The starting design was a nanobody set against the molybdopterin synthase sulfur carrier subunit from a Thermanaeromonas species, using its CDR loops and part of its framework.

Target: MEVKVSTILDLAQFLGTSELTVSVPAKATVMNVLEAVRELTGRDVREKIIAPETGDLKSFIRVFVEGRDVRFLQGLATPVNPGDTVLILPPAAGG

Starting nanobody: QVQLQESGGGLVQAGGSLRLSCAASERVISRQDMGWFRQAPGREREFLAQILADTGATYYAESVKDRTTISRDNAKNTVYLEMNNLNADDTGIYFCAALDLSPDGKRPYRIYWGQGTQVTVSS

Backbone model:
């Protein structure tokens, strides 16, 4: 199934685009979407947004699935559906 | 321990408006992402709106974004939800929530929920 990925600022520069579409398995999660972004682009966005100490999102990184913040859901294990948009917001200060 | 207290619920006429408040027990709203949710009986908790700590940017559920506003008053340590043009489907318990962020990124974020306030929309 196809999922859209949208981002801005430093992450868009890192990926070379502010939007892309990835193919993921049925019953995919946000983590699978991030894996597919690396497979498509050669750029591993997980290095920028996931804290290696916890395996969770770094502070002030937000990920939304269809406008819902995954931190209120199941985090990186949040399921995605066909045609969903996953928005990844870096910190505003670029830091 | 963050404690969140919602207020402003009650009986509202269809087509009317609501304004809910969420007061925090500590000065945390300026440092936390804040959100509003609701839950009708027998249904899952539904996201309504969120406001980000660092930017003040707002995000809304698609189903309500044309009639809903989240805002905050950092001096009063309070977050608000306004919703217009209410209908029976808006009946439920409305919850405030806070995401306690890790400034250095070394701990998981924590979620704090308010106790909820009942909103009932009558025709």
């Amino acid at each position: 199934m196809e999922v859209k990925v949208s981002t801005i600022l430093d992450l868009a520069q890192f990926l070379g685009t502010s939007e892309l579409t990835v193919s993921v398995p049925a019953k995919a999660t946000v983590m699978n979407v991030l894996e597919a972004v690396r497979e498509l682009t050669g750029r591993d966005v997980r290095e920028k947004i996931i804290a290696p100490e916890t395996g969770d999102l770094k502070s002030f990184i937000r990920v939304f699935v269809e406008g819902r913040d995954v931190r209120f859901l199941q985090g990186l294990a949040t399921p995605v559906n066909p045609g969903d948009t996953v928005l990844i917001l870096p910190p505003a200060a670029g830091g | 321990q963050v404690q969140l207290q919602e207020s402003g619920g009650g009986l509202v006429q269809a087509g009317g408006s609501l304004r809910l408040s969420c007061a925090a027990s500590e000065r945390v709203i300026s440092r936390q992402d804040m959100g509003w949710f609701r839950q009708a009986p027998g249904r899952e908790r539904e996201f309504l709106a969120q406001i980000l700590a660092d930017t003040g940017a707002t995000y809304y559920a698609e189903s309500v974004k044309d009639r809903t506003t989240i805002s905050r008053d950092n001096a009063k340590n309070t977050v608000y939800l306004e919703m217009n043009n209410l209908n029976a489907d808006d009946t439920g318990i409305y919850f405030c929530a806070a995401l306690d962020l890790s400034p250095d990124g070394k701990r998981p974020y924590r979620i704090y929920w308010g106790q909820g306030t009942q909103v009932t929309v009558s025709s």

Numbering runs sequentially along each chain, with no antibody scheme applied. The structures and outcomes are all computed, coming from comparisons of predicted complexes rather than from measurements.

The binder's F37, A97, L99, I111 and W113 gathered around F72 on a target helix. Binder D33 formed salt bridges with the target's R62 and R71, close to its like-charged D69. CDR2 covered the target's strand residues R62, F64 and L89, while CDR3 reached a target loop at T54, S59 and F60. Below, edited residues are always the binder's, and the residues they touch are the target's.

Trial 1 was D54->S in CDR2, where the aspartate lay against F60 and formed a salt bridge with R62. Basically, the edit pushed predicted binding far downward, and the model could no longer place the binder reliably. Serine is shorter and uncharged, so losing the pairing with R62 was the likely cause.

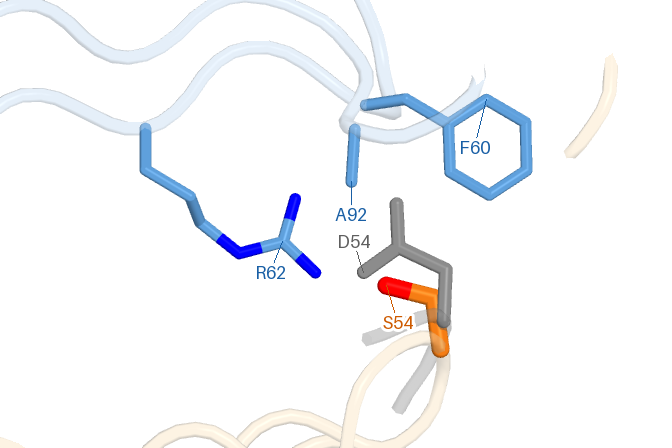
D54->S near the target's F60, R62 and A92, with the old side chain gray, the new one orange and target residues blue. Here and below, any dashes link polar atoms that lie close in one sampled model; the description keeps to bonds found in a majority of the models.

Trial 2 was T55->M, at a CDR2 threonine that only grazed A92. With methionine in place, predicted binding stayed about level. The longer side chain rested on A92, and binder D54 gained a hydrogen bond to that residue's backbone, but these contacts near the target's tail apparently added little.

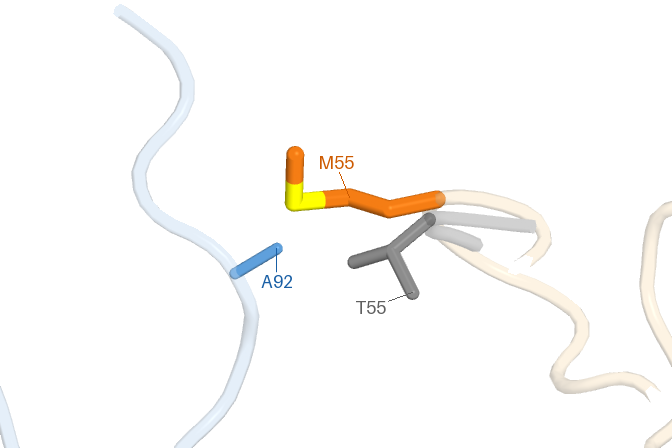
T55->M beside the target's A92.

Trial 3 was D33->Y/P103->T/Y109->Q. D33 in CDR1 bridged R62 and R71, while in CDR3, P103 brushed S59 and Y109 leaned on R71. For this set, the model expected binding to fall sharply and found no dependable pose. Removing both a charge partner and an aromatic neighbor from R71 could explain it, though no edit was isolated.

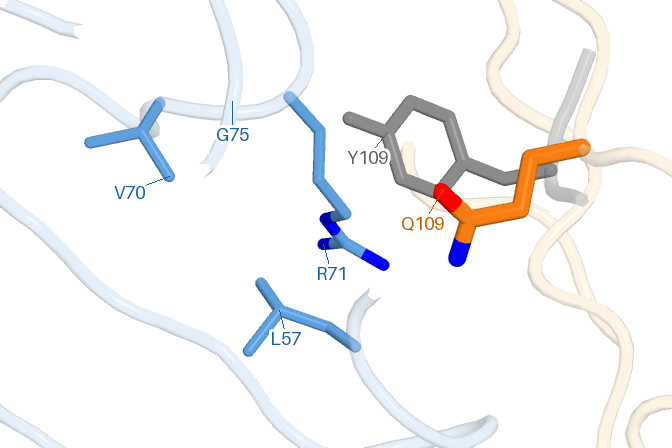
Y109->Q with the target's L57, V70, R71 and G75.

Trial 4 was G105->E, at a CDR3 glycine that skimmed A51 and S59. Basically, the edit pushed predicted binding upward, and this became the working design. The glutamate lay along K58 and S59 and hydrogen-bonded to the S59 backbone. It probably helped by giving the loop a side chain that could reach this patch, with a charge suited to the lysine.

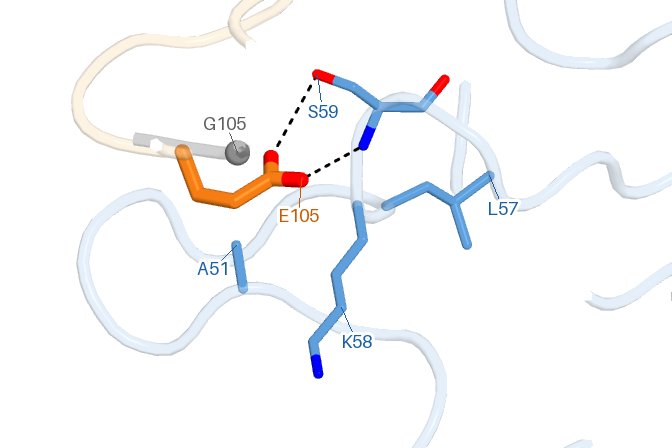
G105->E with the target's A51, L57, K58 and S59.

Trial 5 was Y59->F/E105->S. The CDR2 tyrosine sat against F64, and the glutamate held K58 and S59. With both edits in place, predicted binding stayed about level, so neither was kept. F59 touched L87 as well as F64, and binder D54 bonded to the A92 backbone. However, S105 made no lasting contact, and binder K106 lost a salt bridge with E53. Gains and losses may have cancelled.

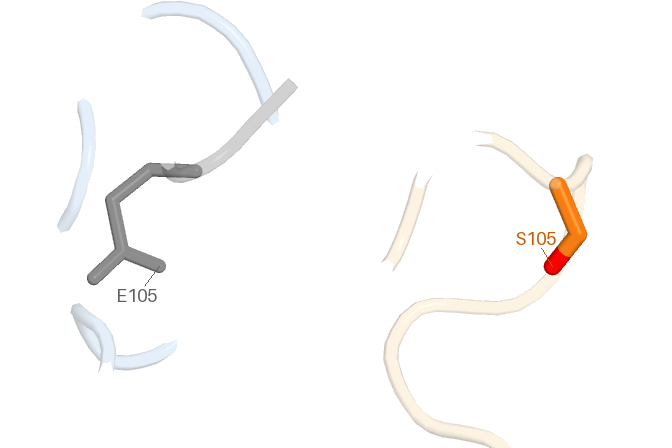
E105->S, with no target residue near enough to be drawn.

Trial 6 was G35->T/L52->E/I111->L. G35 in CDR1 just reached F72, L52 in CDR2 lay against R62, and I111 in CDR3 pressed on F72. For this trio, the model expected a steep fall in binding and gave no trustworthy pose. Reshaping the pocket around F72 or adding another acid near binder D33 and D54 could each have been responsible.

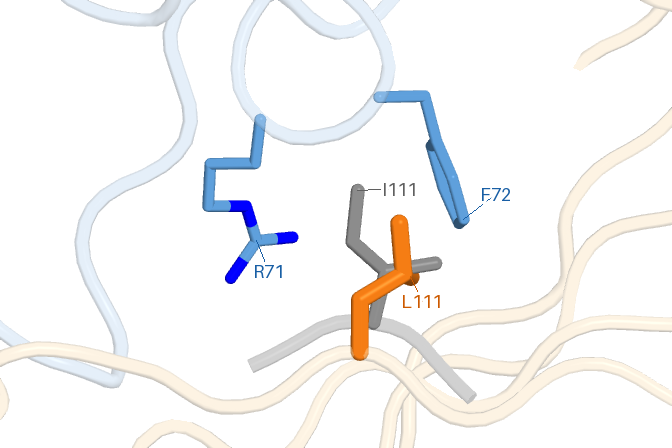
I111->L next to the target's R71 and F72.

Trial 7 was L52->Y/L99->I/K106->R. L52 contacted R62, L99 in CDR3 contacted R71 and F72, and K106 paired with E53. Basically, the combination pushed predicted binding far downward, leaving the pose uncertain. The two CDR3 swaps were chemically mild, so a bulky tyrosine crowding R62 was a plausible but unproven cause.

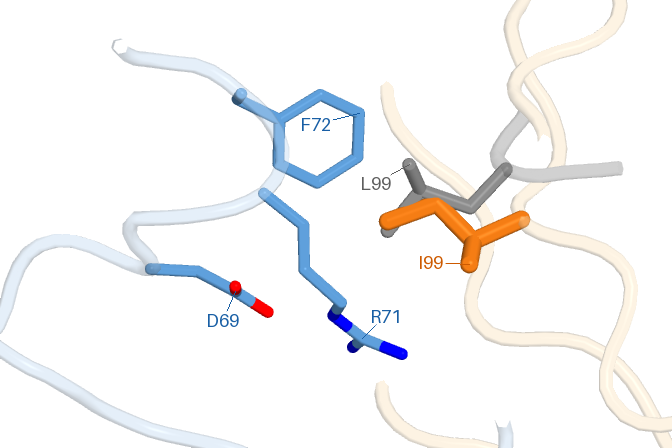
L99->I among the target's D69, R71 and F72.

Trial 8 was R107->P, at a CDR3 arginine with only a glancing contact to T54. With proline in place, predicted binding fell steeply and no reliable complex emerged. So small a contact does not explain that. Proline restricts the backbone and removes its amide hydrogen, so it may have disrupted the shape of CDR3.

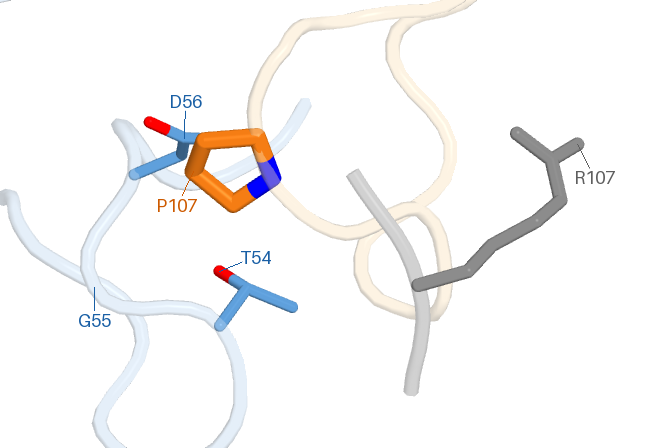
R107->P by the target's T54, G55 and D56.

Trial 9 was D33->N/Y59->K, changing the aspartate between R62 and R71 and the ring against F64. For this pair, the model expected binding to drop a long way and could not settle on a pose. Asparagine keeps roughly the shape of aspartate but cannot form salt bridges, and lysine brings charge to a hydrophobic patch. Either might have been enough.

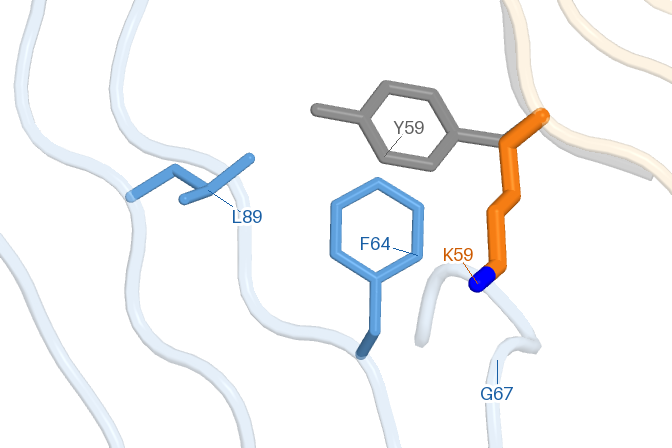
Y59->K facing the target's F64, G67 and L89.

Trial 10 was K106->P/R107->P/R110->K, all in CDR3. K106 paired with E53, R107 brushed T54, and R110 had no regular partner. Basically, these edits pushed predicted binding far downward, again without a credible pose. R107->P had done as much alone, so this said little about the other two.

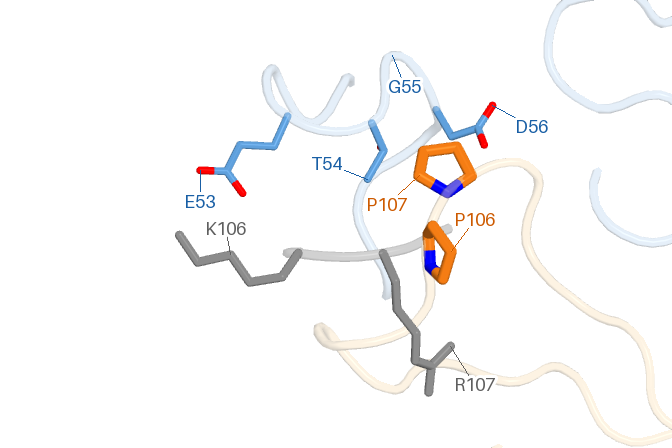
K106->P and R107->P along the target's E53, T54, G55 and D56.

Trial 11 was G35->P/T55->A/L99->V. G35 and T55 lightly touched F72 and A92 respectively, and L99 lay against R71 and F72. With all three in place, predicted binding stayed about level, and the working design was unchanged. P35 met F72 more fully, V99 kept the leucine's partners, and A55 still only grazed A92. Binder Q50 lost its packing against D69 and binder K106 its bridge to E53, perhaps offsetting the added contact.

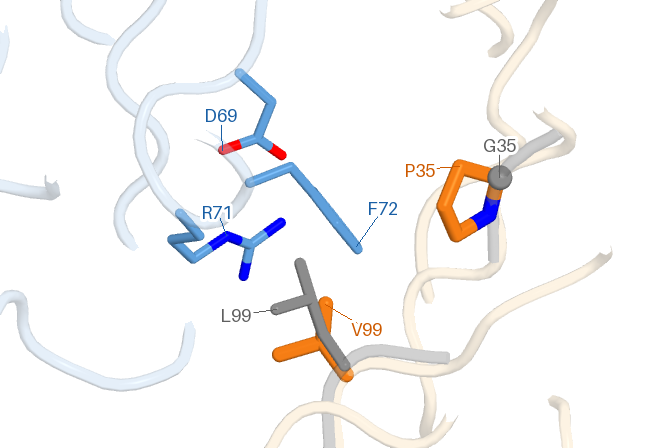
L99->V and G35->P around the target's D69, R71 and F72.

Trial 12 was S102->A, at a CDR3 residue whose backbone hydrogen-bonded to S59. For alanine, the model expected binding to hold, and the edit was not kept. The bond survived, which suggested that the serine hydroxyl contributed little.

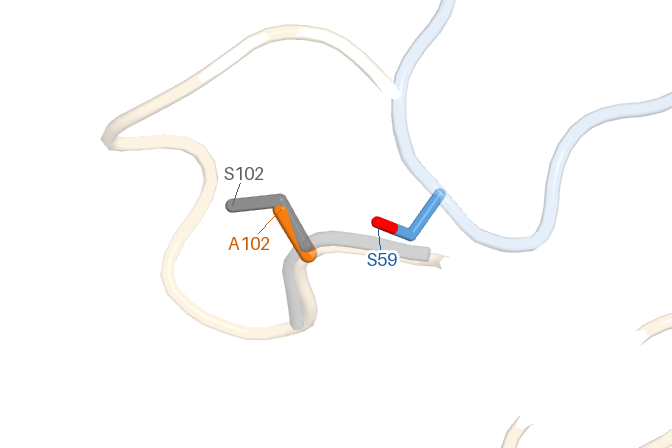
S102->A beside the target's S59.

Trial 13 was D33->Y/L101->H/E105->Y. D33 bridged R62 and R71, L101 in CDR3 rested on S59 and F60, and E105 engaged K58 and S59. Basically, the set pushed predicted binding far downward, with no convincing placement. Every variant lacking D33 had now gone this way, which pointed to its charge, although other edits always came along.

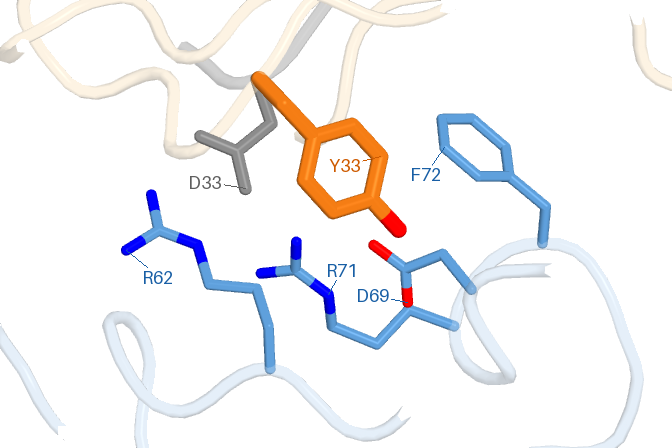
D33->Y among the target's R62, D69, R71 and F72.

Trial 14 was T55->M/Y59->F/P108->R. T55 skimmed A92, Y59 sat against F64, and P108 in CDR3 touched T54. With these in place, predicted binding rose, and all three entered the working design. M55 reached L89 and A92, F59 covered F64 and L87, and R108 formed a salt bridge with D56. Binder L52 also picked up F64, and binder D54 bonded to the A92 backbone. The first two edits had appeared in level trials, making the new charge pair an attractive explanation, but fuller coverage of the hydrophobic strands may have mattered too.

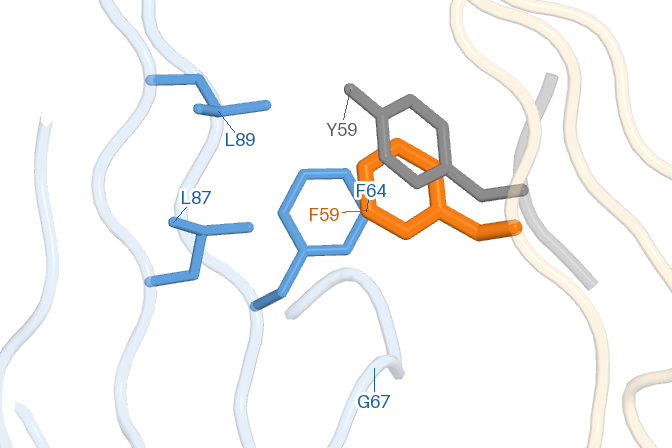
Y59->F with the target's F64, G67, L87 and L89.

Trial 15 was A97->I/L99->I in CDR3, where both residues touched F72 and L99 also touched R71. For this pair, the model expected binding to fall. Both isoleucines kept those partners, binder F47 and Q50 gained contact with F72, and binder R108 with T54. The contacts therefore did not explain the decline, though the extra bulk at 97 may have strained the fit.

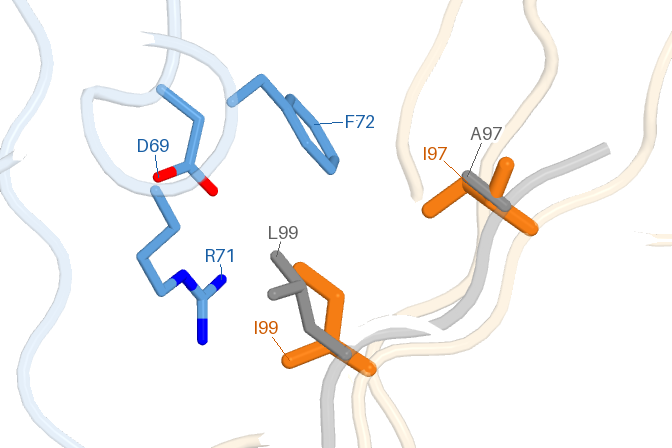
L99->I and A97->I near the target's D69, R71 and F72.

Trial 16 was M55->S/E105->S/K106->P. M55 lay against L89 and A92, E105 against K58, and K106 formed a salt bridge with E53. Basically, the edits pushed predicted binding downward. S55 only brushed A92, while S105 and P106 only brushed T54. Giving up hydrophobic contact and both charged side chains at once was probably too much.

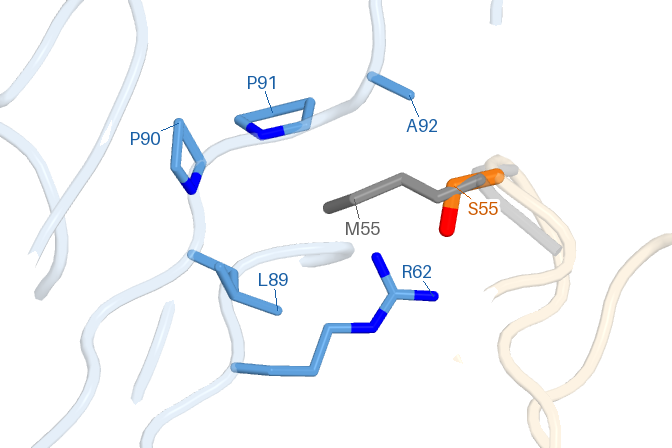
M55->S with the target's R62, L89, P90, P91 and A92.

Trial 17 was L101->S/S102->G/I111->W. L101 rested on F60, the S102 backbone bonded to S59, and I111 pressed on F72. With these in place, predicted binding fell a long way. S101 took over the backbone bond to S59 but left F60, G102 hardly reached S59, and W111 merely grazed R71 and F72 despite its size. Poorer hydrophobic packing at both sites was a likely cause, perhaps worsened by a more flexible loop.

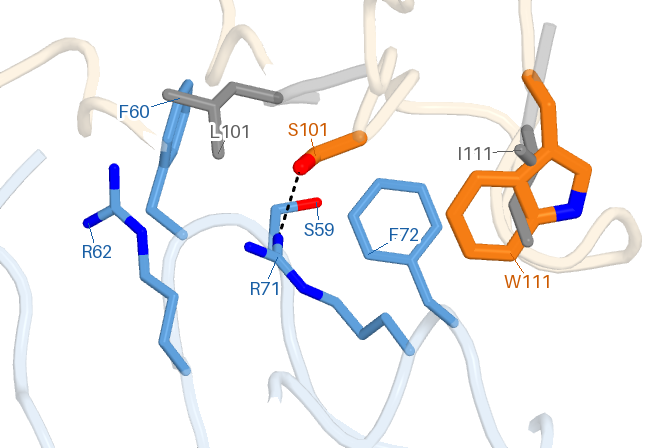
L101->S and I111->W with the target's S59, F60, R62, R71 and F72.

Trial 18 was A53->G/L99->I. A53 in CDR2 lightly touched R62, and L99 contacted R71 and F72. For this pair, the model expected binding to rise, and it became the working design. Both positions kept their partners, while binder D33 settled against R71 and binder R108 gained packing and a backbone hydrogen bond with T54. This suggested a small reseating of the loops, for which neither edit could be credited alone. It also made A97->I the likelier problem in trial 15.

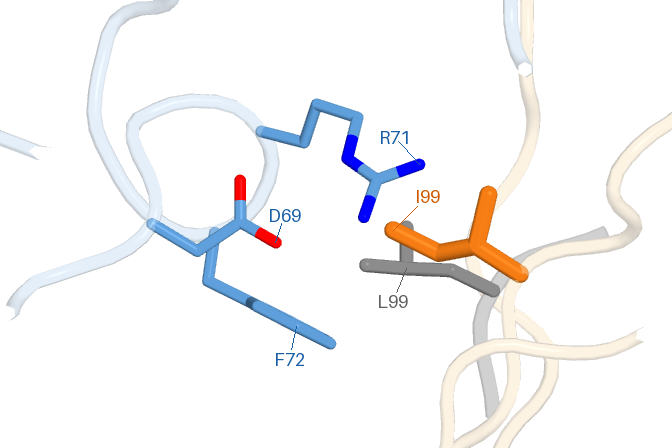
L99->I alongside the target's D69, R71 and F72.

Trial 19 was E105->K, at the glutamate that now lay against K58 and formed a salt bridge with it. Basically, the edit pushed predicted binding downward. The lysine left K58 and only skimmed E53 and T54. Binder D33 lost its packing against R71, and binder R108 its hydrogen bond to T54. Repulsion from K58 probably shifted the loop.

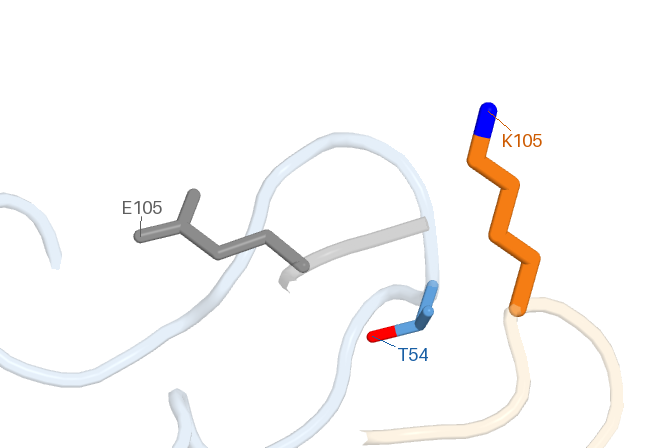
E105->K near the target's T54.

The best design overall was the one from trial 18, carrying A53->G/T55->M/Y59->F/L99->I/G105->E/P108->R. It had a confidently modelled interface and was predicted to bind far better than the start.

Final nanobody: QVQLQESGGGLVQAGGSLRLSCAASERVISRQDMGWFRQAPGREREFLAQILGDMGATFYAESVKDRTTISRDNAKNTVYLEMNNLNADDTGIYFCAAIDLSPDEKRRYRIYWGQGTQVTVSS

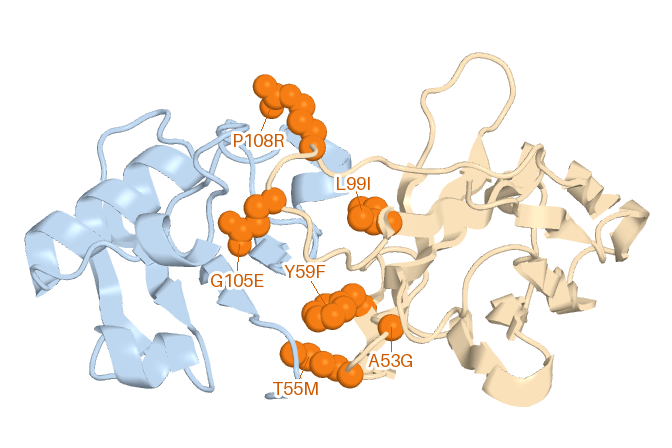
The whole final complex, with the target pale blue, the binder pale orange and side chains that differ from the start as orange spheres.

Taken together, the predictions favored acids facing the target's R62 and R71. The evidence was direct for binder D54 and came only from combined edits for D33. Around the target's F72, they favored a close-fitting hydrophobic pocket, with the binder's framework aromatics, a small A97, a medium aliphatic residue at 99 and isoleucine at 111. The target's F64, L87 and L89 suited nonpolar cover from binder L52, F59 and M55.

Along the target loop from E53 to F60, the predictions favored matched charges: binder E105 for K58 and, less certainly, R108 for D56 and K106 near E53. The best design also kept a hydrophobic L101 and the backbone bond from 102 to the target's S59, which alanine made as well as serine. The clearest things to avoid in the binder were losing the acid at 54, proline at 107 and lysine at 105. Replacing D33 or L52, adding bulk at 97 or 111, and putting a polar residue at 101 also looked risky, though those were only seen in combination.